Engineer: The target is a DUF2922 domain-containing protein from Clostridium: MESKVLVMTFKNEQGKKVNVRLGNVKEGLTDAQVANAMDVVLSSNILLTTGGDIAAKEDAQIVTTNTSPFTVK

The starting antibody Fv, with VH and VL each numbered sequentially, is: VH: QVQLVQSGAEVKKPGSSVKVSCKASGGIFSNYAISWVRQAPGQGLEWMGGILILLGSTNYAQKFQGRVTITADESTSTAYMELSSLRSEDTAVYYCARTYGDDDKPQLFFHHAMGIWGQGTTVTVSS VL: QSALTQPASVSASPGQSITISCTGTSSDVRYLDYVSWYQQHPGKAPKLLIFDGSKRPSGVSHRFSGSKSGNTASLTISGLQAEDEADYYCSSLASFQTRVFGTGTKVTVL

A model of the two together, with the target as the first chain:
Amino acid sequence: MESKVLVMTFKNEQGKKVNVRLGNVKEGLTDAQVANAMDVVLSSNILLTTGGDIAAKEDAQIVTTNTSPFTVK
Amino acid sequence: QVQLVQSGAEVKKPGSSVKVSCKASGGIFSNYAISWVRQAPGQGLEWMGGILILLGSTNYAQKFQGRVTITADESTSTAYMELSSLRSEDTAVYYCARTYGDDDKPQLFFHHAMGIWGQGTTVTVSS
Amino acid sequence: QSALTQPASVSASPGQSITISCTGTSSDVRYLDYVSWYQQHPGKAPKLLIFDGSKRPSGVSHRFSGSKSGNTASLTISGLQAEDEADYYCSSLASFQTRVFGTGTKVTVL
Repeated sequence: MESKVLVMTFKNEQGKKVNVRLGNVKEGLTDAQVANAMDVVLSSNILLTTGGDIAAKEDAQIVTTNTSPFTVK
Repeated sequence: QVQLVQSGAEVKKPGSSVKVSCKASGGIFSNYAISWVRQAPGQGLEWMGGILILLGSTNYAQKFQGRVTITADESTSTAYMELSSLRSEDTAVYYCARTYGDDDKPQLFFHHAMGIWGQGTTVTVSS
Repeated sequence: QSALTQPASVSASPGQSITISCTGTSSDVRYLDYVSWYQQHPGKAPKLLIFDGSKRPSGVSHRFSGSKSGNTASLTISGLQAEDEADYYCSSLASFQTRVFGTGTKVTVL
């Protein structure tokens, strides 16, 4: 099937955009689940950016990649 | 209070697959990050991959990419690890582990330590 | 990246202190802030001793302490006791969302 990546966009302390990507997410994510996930990212200091810690939520989206392999042997 | 109980020992032939279960009790299962770790006889611990239950997001160690599938069933509070194309070197004890920490917030990163461990499941691959 | 490097074994007499090193080859040493340490007795599941580099879970003896310097994390066991004879593993992030264990250290109490 498809590969789905959740891309969460934040601004760091200097206002620079920072993306956090979570791969292989399940179908049917709700706005509430994504907002909750973004709040957890805001409370974490695992992401080091050139402009400081993650400071604010900006937006989020699903990026879908569909791979269709050929048989070449 | 949180406990992880794994399925029983398995004896498998090379080329087959094994699926180990890890049933959680206590806590809020959707907030868990569950890792799978194996240990071959006389060897060290080896992280295989994990799942962030809330979003269903999985990540695998490069060594196991393509052979391991980690899933979860929220209705039964159970995580699963399936390893395919078994070889003799896959003989090991397989552990599931949950992140250490507060149950109030979902775990979205494997930066948290593995605080609660299942009892282990021995998988033996022999011809 | 492969496993974190630990000494294969360390031994000491009861009451002494030992230190176990854990050295990564990660280009981002900031992940050392997320090193955890585990104790494993034979036939048992691992037990968490230290998380986030230096913090102890409730119920873990103050004899266990964690530290870091440069690209190396360390576990110190002070006042060594017979029950400390076990295997010890460090773990940290291998990448943003993957982990790796150290090679393991067997501690022998003489």

Analyst: All structures and binding effects discussed here are computed, and none are measured.

Engineer: What do VH L52F, VH L55P and VL R30G do together?

Analyst: Predicted binding is reduced, so the starting antibody remains the working design. VH Pro55 keeps the backbone hydrogen bond to target Lys26 but trades target Leu29 and Ala37 for Leu22. VH Phe52 finds no stable contact, and VL Gly30 has no side chain to rest on target Leu48. Lost packing may explain the result.

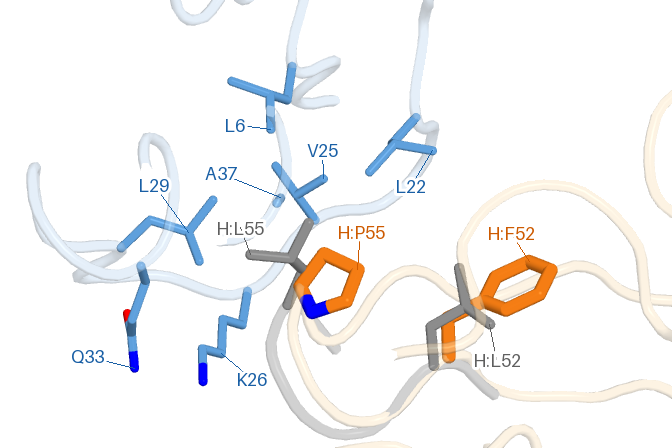
VH L55P and L52F near target Leu22, Lys26 and Leu29, with old side chains gray, new ones orange and target residues blue. These views use one predicted model apiece and draw its polar contacts as dashes; the text goes by what most predictions agree on, which may be fewer bonds.

Engineer: How about VH G56Y with VL Y34R?

Analyst: The calculation disfavors the pair. VH Tyr56 lies against target Lys26, which glycine only brushes. However, VL Arg34 gives up the tyrosine's backbone hydrogen bond and most of its packing with target Ile46, whose hydrophobic side chain probably suits a ring better than a charge.

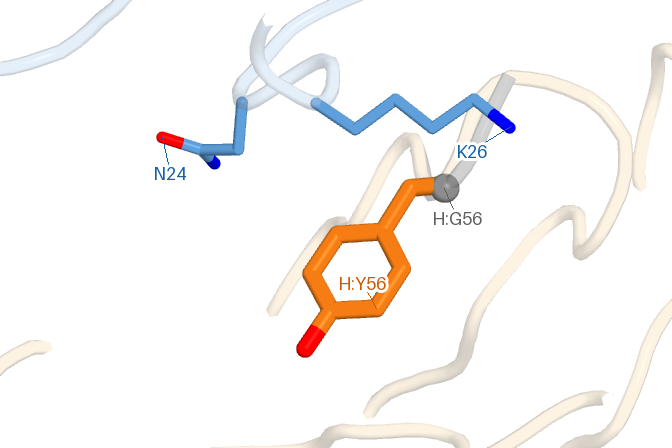
VH G56Y beside target Asn24 and Lys26.

Engineer: And VH G56D with VL R30Y?

Analyst: This variant is predicted to destabilize the complex. VH Asp56 contacts target Lys26, but that lysine loses its salt bridge to framework VH Glu74, so the new acid may disturb an existing pairing. VL Tyr30 rests on target Leu48 as the arginine does.

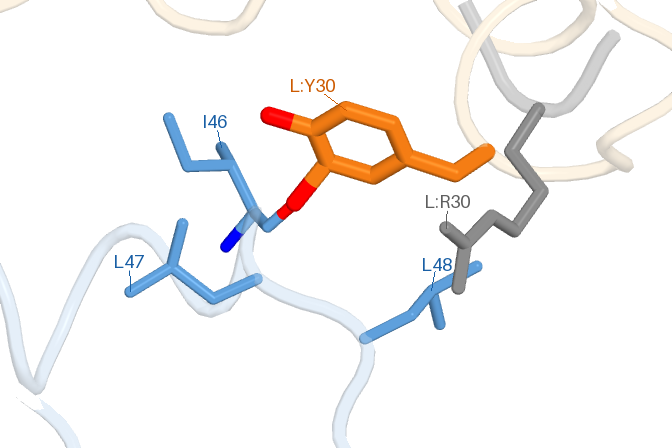
VL R30Y with target Ile46, Leu47 and Leu48.

Engineer: What happens with VH Y32H and VH L55Y?

Analyst: Predicted binding is improved, and both changes enter the working design. In CDR-H2, VH Tyr55 keeps the leucine's contacts with target Lys26, Leu29 and Ala37, adds Leu22 and Gln33, and hydrogen-bonds to the Gln33 backbone. A ring with a polar tip seems to suit this site beside the helix. VH position 32 has no stable target contact either way, though its contribution is not isolated. Elsewhere, VL Arg30 gains a hydrogen bond to target Asn45 and a salt bridge to Asp53.

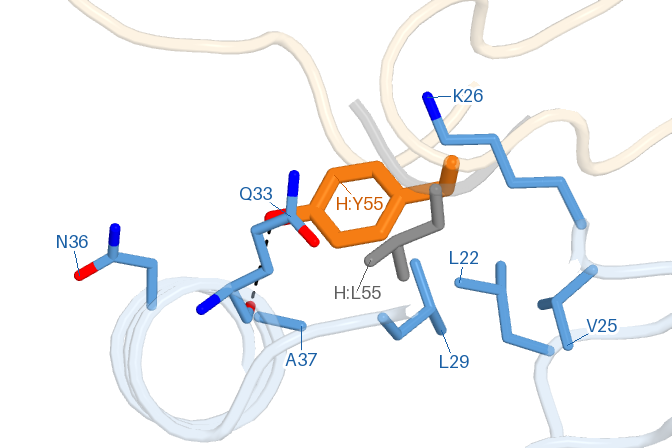
VH L55Y among target Leu22, Leu29, Gln33 and Ala37.

Engineer: From there, what about VH S57L and VL R30Y?

Analyst: They are strongly disfavored. VH Ser57 normally hydrogen-bonds to the target Gly23 backbone, while VL Arg30 engages the target loop from Asn45 to Leu48, plus Asp53. The replacements remove a hydroxyl and a positive charge, but the variant has no reliably modelled pose, so its contacts are unknown.

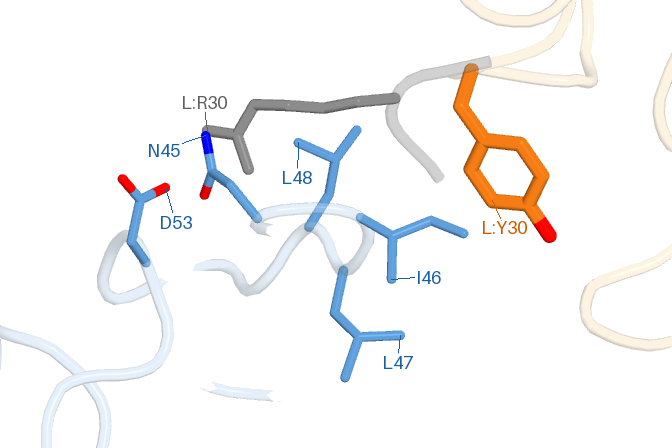
VL R30Y with target Asn45, Leu48 and Asp53.

Engineer: How do VH L54G and VL L93I fare?

Analyst: They are predicted to stabilize the complex, and both are kept. VH Gly54 retains its backbone hydrogen bond to target Lys26 and adds one to Gln33, perhaps because glycine lets the loop adjust. In CDR-L3, VL Ile93 settles against target Ile46, which the differently branched leucine only grazes. Either change could be responsible.

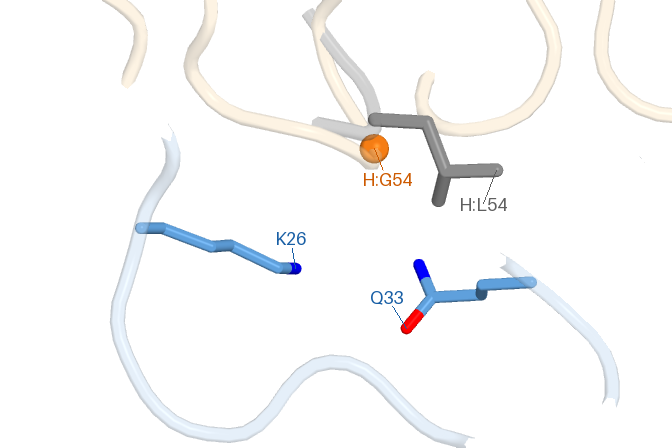
VH L54G near target Lys26 and Gln33.

Engineer: What about VH S57T with VL R30N?

Analyst: Predicted binding is reduced. VH Thr57 preserves the bond to target Gly23, but neighboring VH Thr58 loses its bond to target Asn24. VL Asn30 still reaches the target loop backbone, yet a neutral amide cannot replace the salt bridge to Asp53. Both losses may matter.

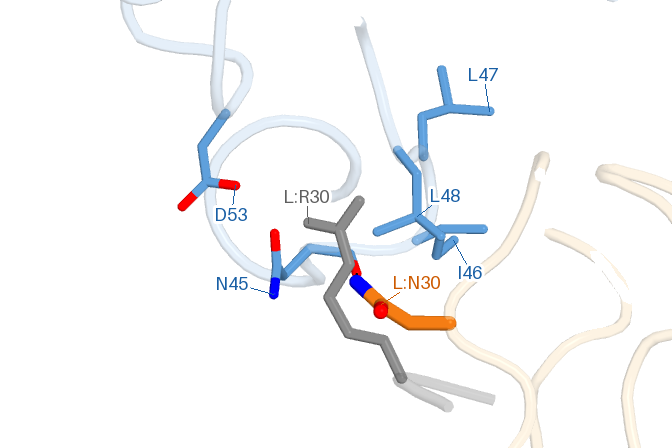
VL R30N alongside target Asn45, Ile46, Leu48 and Asp53.

Engineer: And VL D33F with VL Y34S?

Analyst: Predicted binding is essentially unchanged, and neither is adopted. VL position 33 has no lasting target contact before or after. VL Ser34 loses the tyrosine's contact with target Ile46, so that packing appears dispensable here, unless the other change compensates.

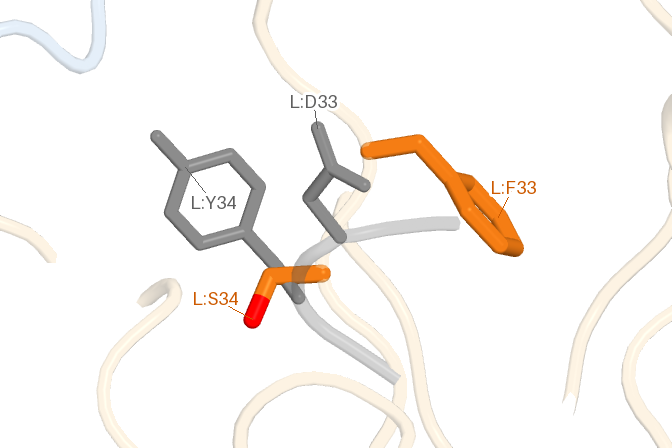
VL Y34S and D33F, with the old binder overlaid on the new pose and no target residue close enough to draw.

Engineer: What comes of VH L108Y, VL D33N and VL V35A?

Analyst: The calculation favors them, and all three join the working design. Their own contacts do not explain why: VH Tyr108 loses the leucine's contact with target Val40, and neither VL position engages the target steadily, before or after. The effect may be indirect, since VH Phe109 now reaches target Ala37, VL Tyr34 meets target Ser44, and VL Phe96 meets target Val41.

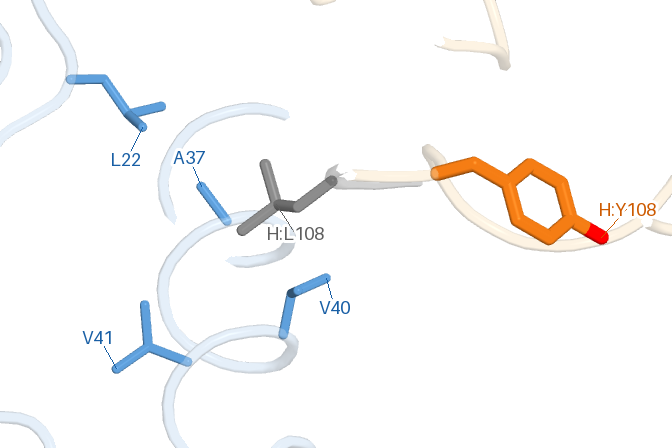
VH L108Y with target Leu22, Ala37, Val40 and Val41.

Engineer: How about VH Y55V and VL Y34Q?

Analyst: The pair is predicted to destabilize the complex. VH Val55 holds on to target Lys26 and Leu29 but seems too short to reach Gln33, Asn36 and Ala37 on the helix, and it has no hydroxyl to offer them. VL Gln34 still touches target Ile46 but loses the tyrosine's packing and hydrogen bond at Ser44.

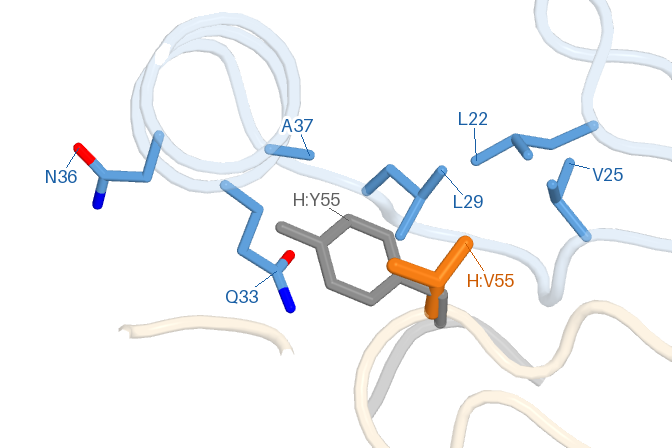
VH Y55V near target Leu29, Gln33, Asn36 and Ala37.

Engineer: What do VL R30H and VL F96L do?

Analyst: They reduce predicted binding. VL His30 stays on the target loop, but a hydrogen bond replaces the salt bridge to Asp53, plausibly a weaker link because histidine is mostly neutral. The smaller VL Leu96 keeps target Val20, Ile46 and Leu47 but no longer covers Val41.

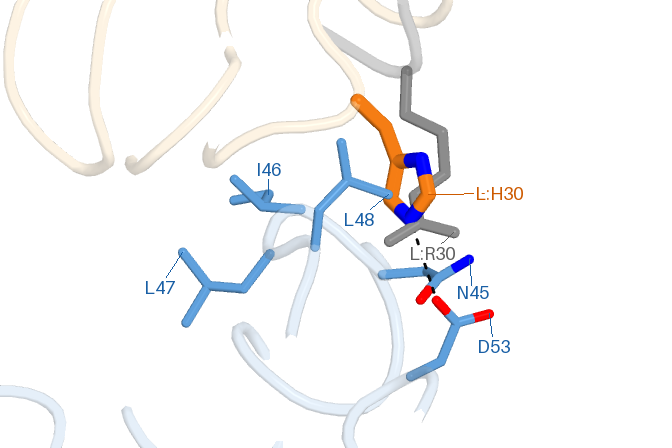
VL R30H beside target Asn45, Ile46, Leu48 and Asp53.

Engineer: And VL D28N with VL Q97D?

Analyst: The calculation is about neutral, so the working design stands. VL Asn28 keeps the contact with target Leu48 and adds a hydrogen bond to the Ile46 backbone, without evident net benefit. VL position 97 stays peripheral, brushing target Arg21 instead of Leu22.

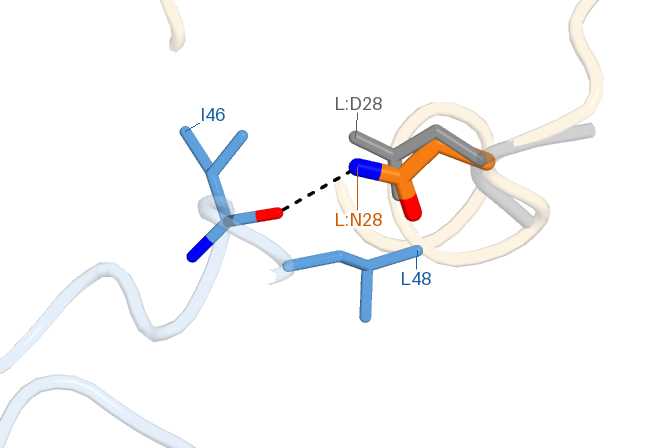
VL D28N with target Ile46 and Leu48.

Engineer: What about VH G54S, VL D28E and VL R30S?

Analyst: Predicted binding is sharply reduced. VH Ser54 preserves the backbone bonds to target Lys26 and Gln33, which suggests the cost lies in CDR-L1. There, VL Glu28 leaves target Leu48. The short, uncharged VL Ser30 still touches that leucine but loses the salt bridge to target Asp53 and the bonds to the Asn45 and Leu47 backbones.

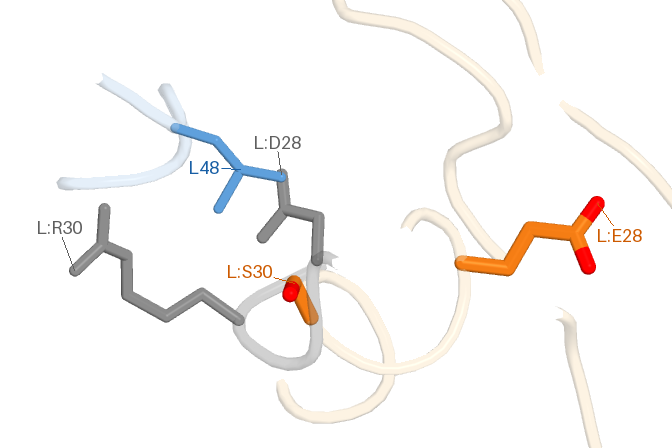
VL R30S and D28E near target Leu48, with the old binder overlaid on the new pose.

Engineer: How does VH Q107S with VL R30G turn out?

Analyst: It is disfavored by the calculation. In CDR-H3, VH Ser107 makes firmer contact with target Val40 than glutamine does. VL Gly30, though, only skims target Leu48 and loses the arginine's hydrogen bonds and salt bridge, which probably outweighs that gain. VH His111 also lets go of target Ser44 and Ile46.

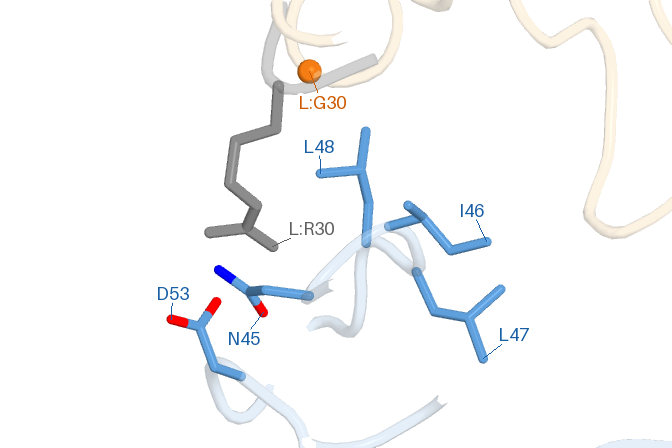
VL R30G with target Asn45, Leu47, Leu48 and Asp53.

Engineer: What happens with VH G56N, VH S57G and VL I93L?

Analyst: They are predicted to destabilize the complex greatly. VH Asn56 turns glycine's faint contacts into a bond to the target Asn24 backbone and packing against Lys26, but VH Gly57 loses the serine's bond to target Gly23. VH Gly54, Tyr55 and Thr58 also lose bonds to target Gln33, Ala37 and Asn24, respectively, suggesting that CDR-H2 shifts. VL Leu93 still contacts target Ile46.

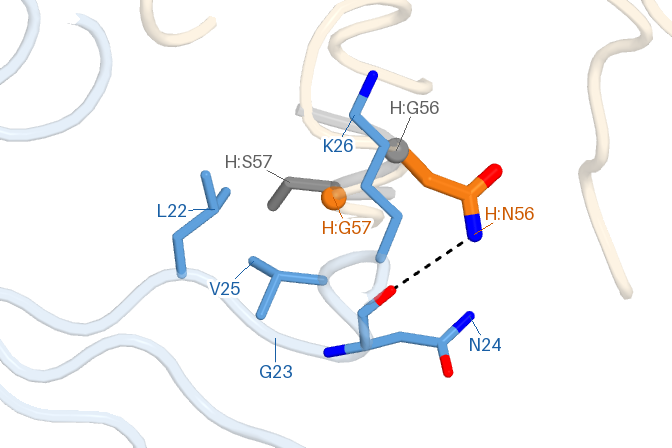
VH G56N and S57G along target Leu22 through Lys26.

Engineer: And VH Y55W with VH S57H?

Analyst: The calculation strongly disfavors this variant. VH Trp55 covers target Leu22, Leu29, Gln33 and Ala37 but lacks the tyrosine's hydrogen bonds to the helix. VH His57 keeps the bond to target Gly23 and leans on Leu22, while VH Leu52 loses that leucine and VH Gly54 loses target Gln33. The extra bulk may crowd the loop.

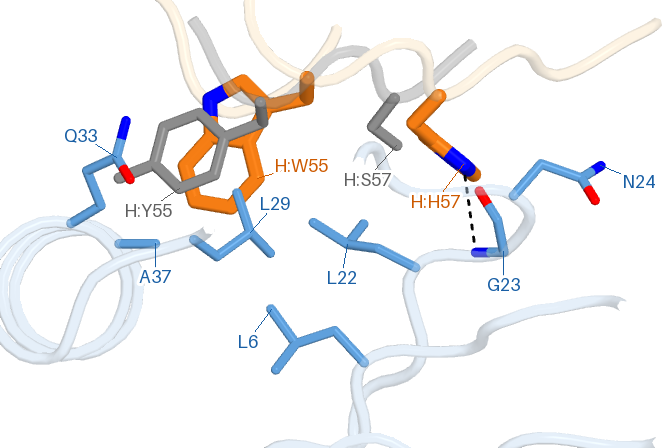
VH Y55W and S57H among target Leu22, Gly23, Leu29, Gln33 and Ala37.

Engineer: Which design is best overall?

Analyst: The one carrying VH Y32H, L54G, L55Y and L108Y with VL D33N, V35A and L93I. Its predicted binding is greatly improved over the start, and its interface is modelled with confidence.

Its sequence is: VH: QVQLVQSGAEVKKPGSSVKVSCKASGGIFSNHAISWVRQAPGQGLEWMGGILIGYGSTNYAQKFQGRVTITADESTSTAYMELSSLRSEDTAVYYCARTYGDDDKPQYFFHHAMGIWGQGTTVTVSS VL: QSALTQPASVSASPGQSITISCTGTSSDVRYLNYASWYQQHPGKAPKLLIFDGSKRPSGVSHRFSGSKSGNTASLTISGLQAEDEADYYCSSIASFQTRVFGTGTKVTVL

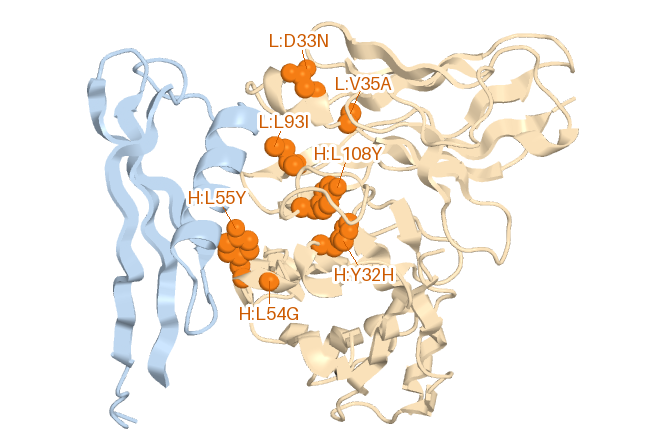
The whole final complex, with the target pale blue, the binder pale orange and side chains that differ from the start as orange spheres.

Engineer: What does this target want from a binder?

Analyst: The changes come in groups, so the preferences at single positions are inferences. In CDR-H2, the predictions favor glycine at VH 54, a tyrosine at VH 55 that both packs and hydrogen-bonds along the target helix, and a small serine at VH 57 facing target Gly23. Nearby, VH Thr58 bonds to target Asn24, and acidic VH Glu74 pairs with target Lys26.

At VL 30, they favor a long, positive arginine that spans the target loop backbone and Asp53. Hydrophobic side chains cover the rest: VH Phe109 on target Leu22, Ala37 and Val40, VL Ile93 on target Ile46, and VL Phe96 on target Val20, Val41, Ile46 and Leu47.

The predictions argue against proline, valine or tryptophan at VH 55, and against replacing VH Gly56, VH Ser57 or VL Arg30. Every variant with such a change has reduced predicted binding, even when it gains other contacts.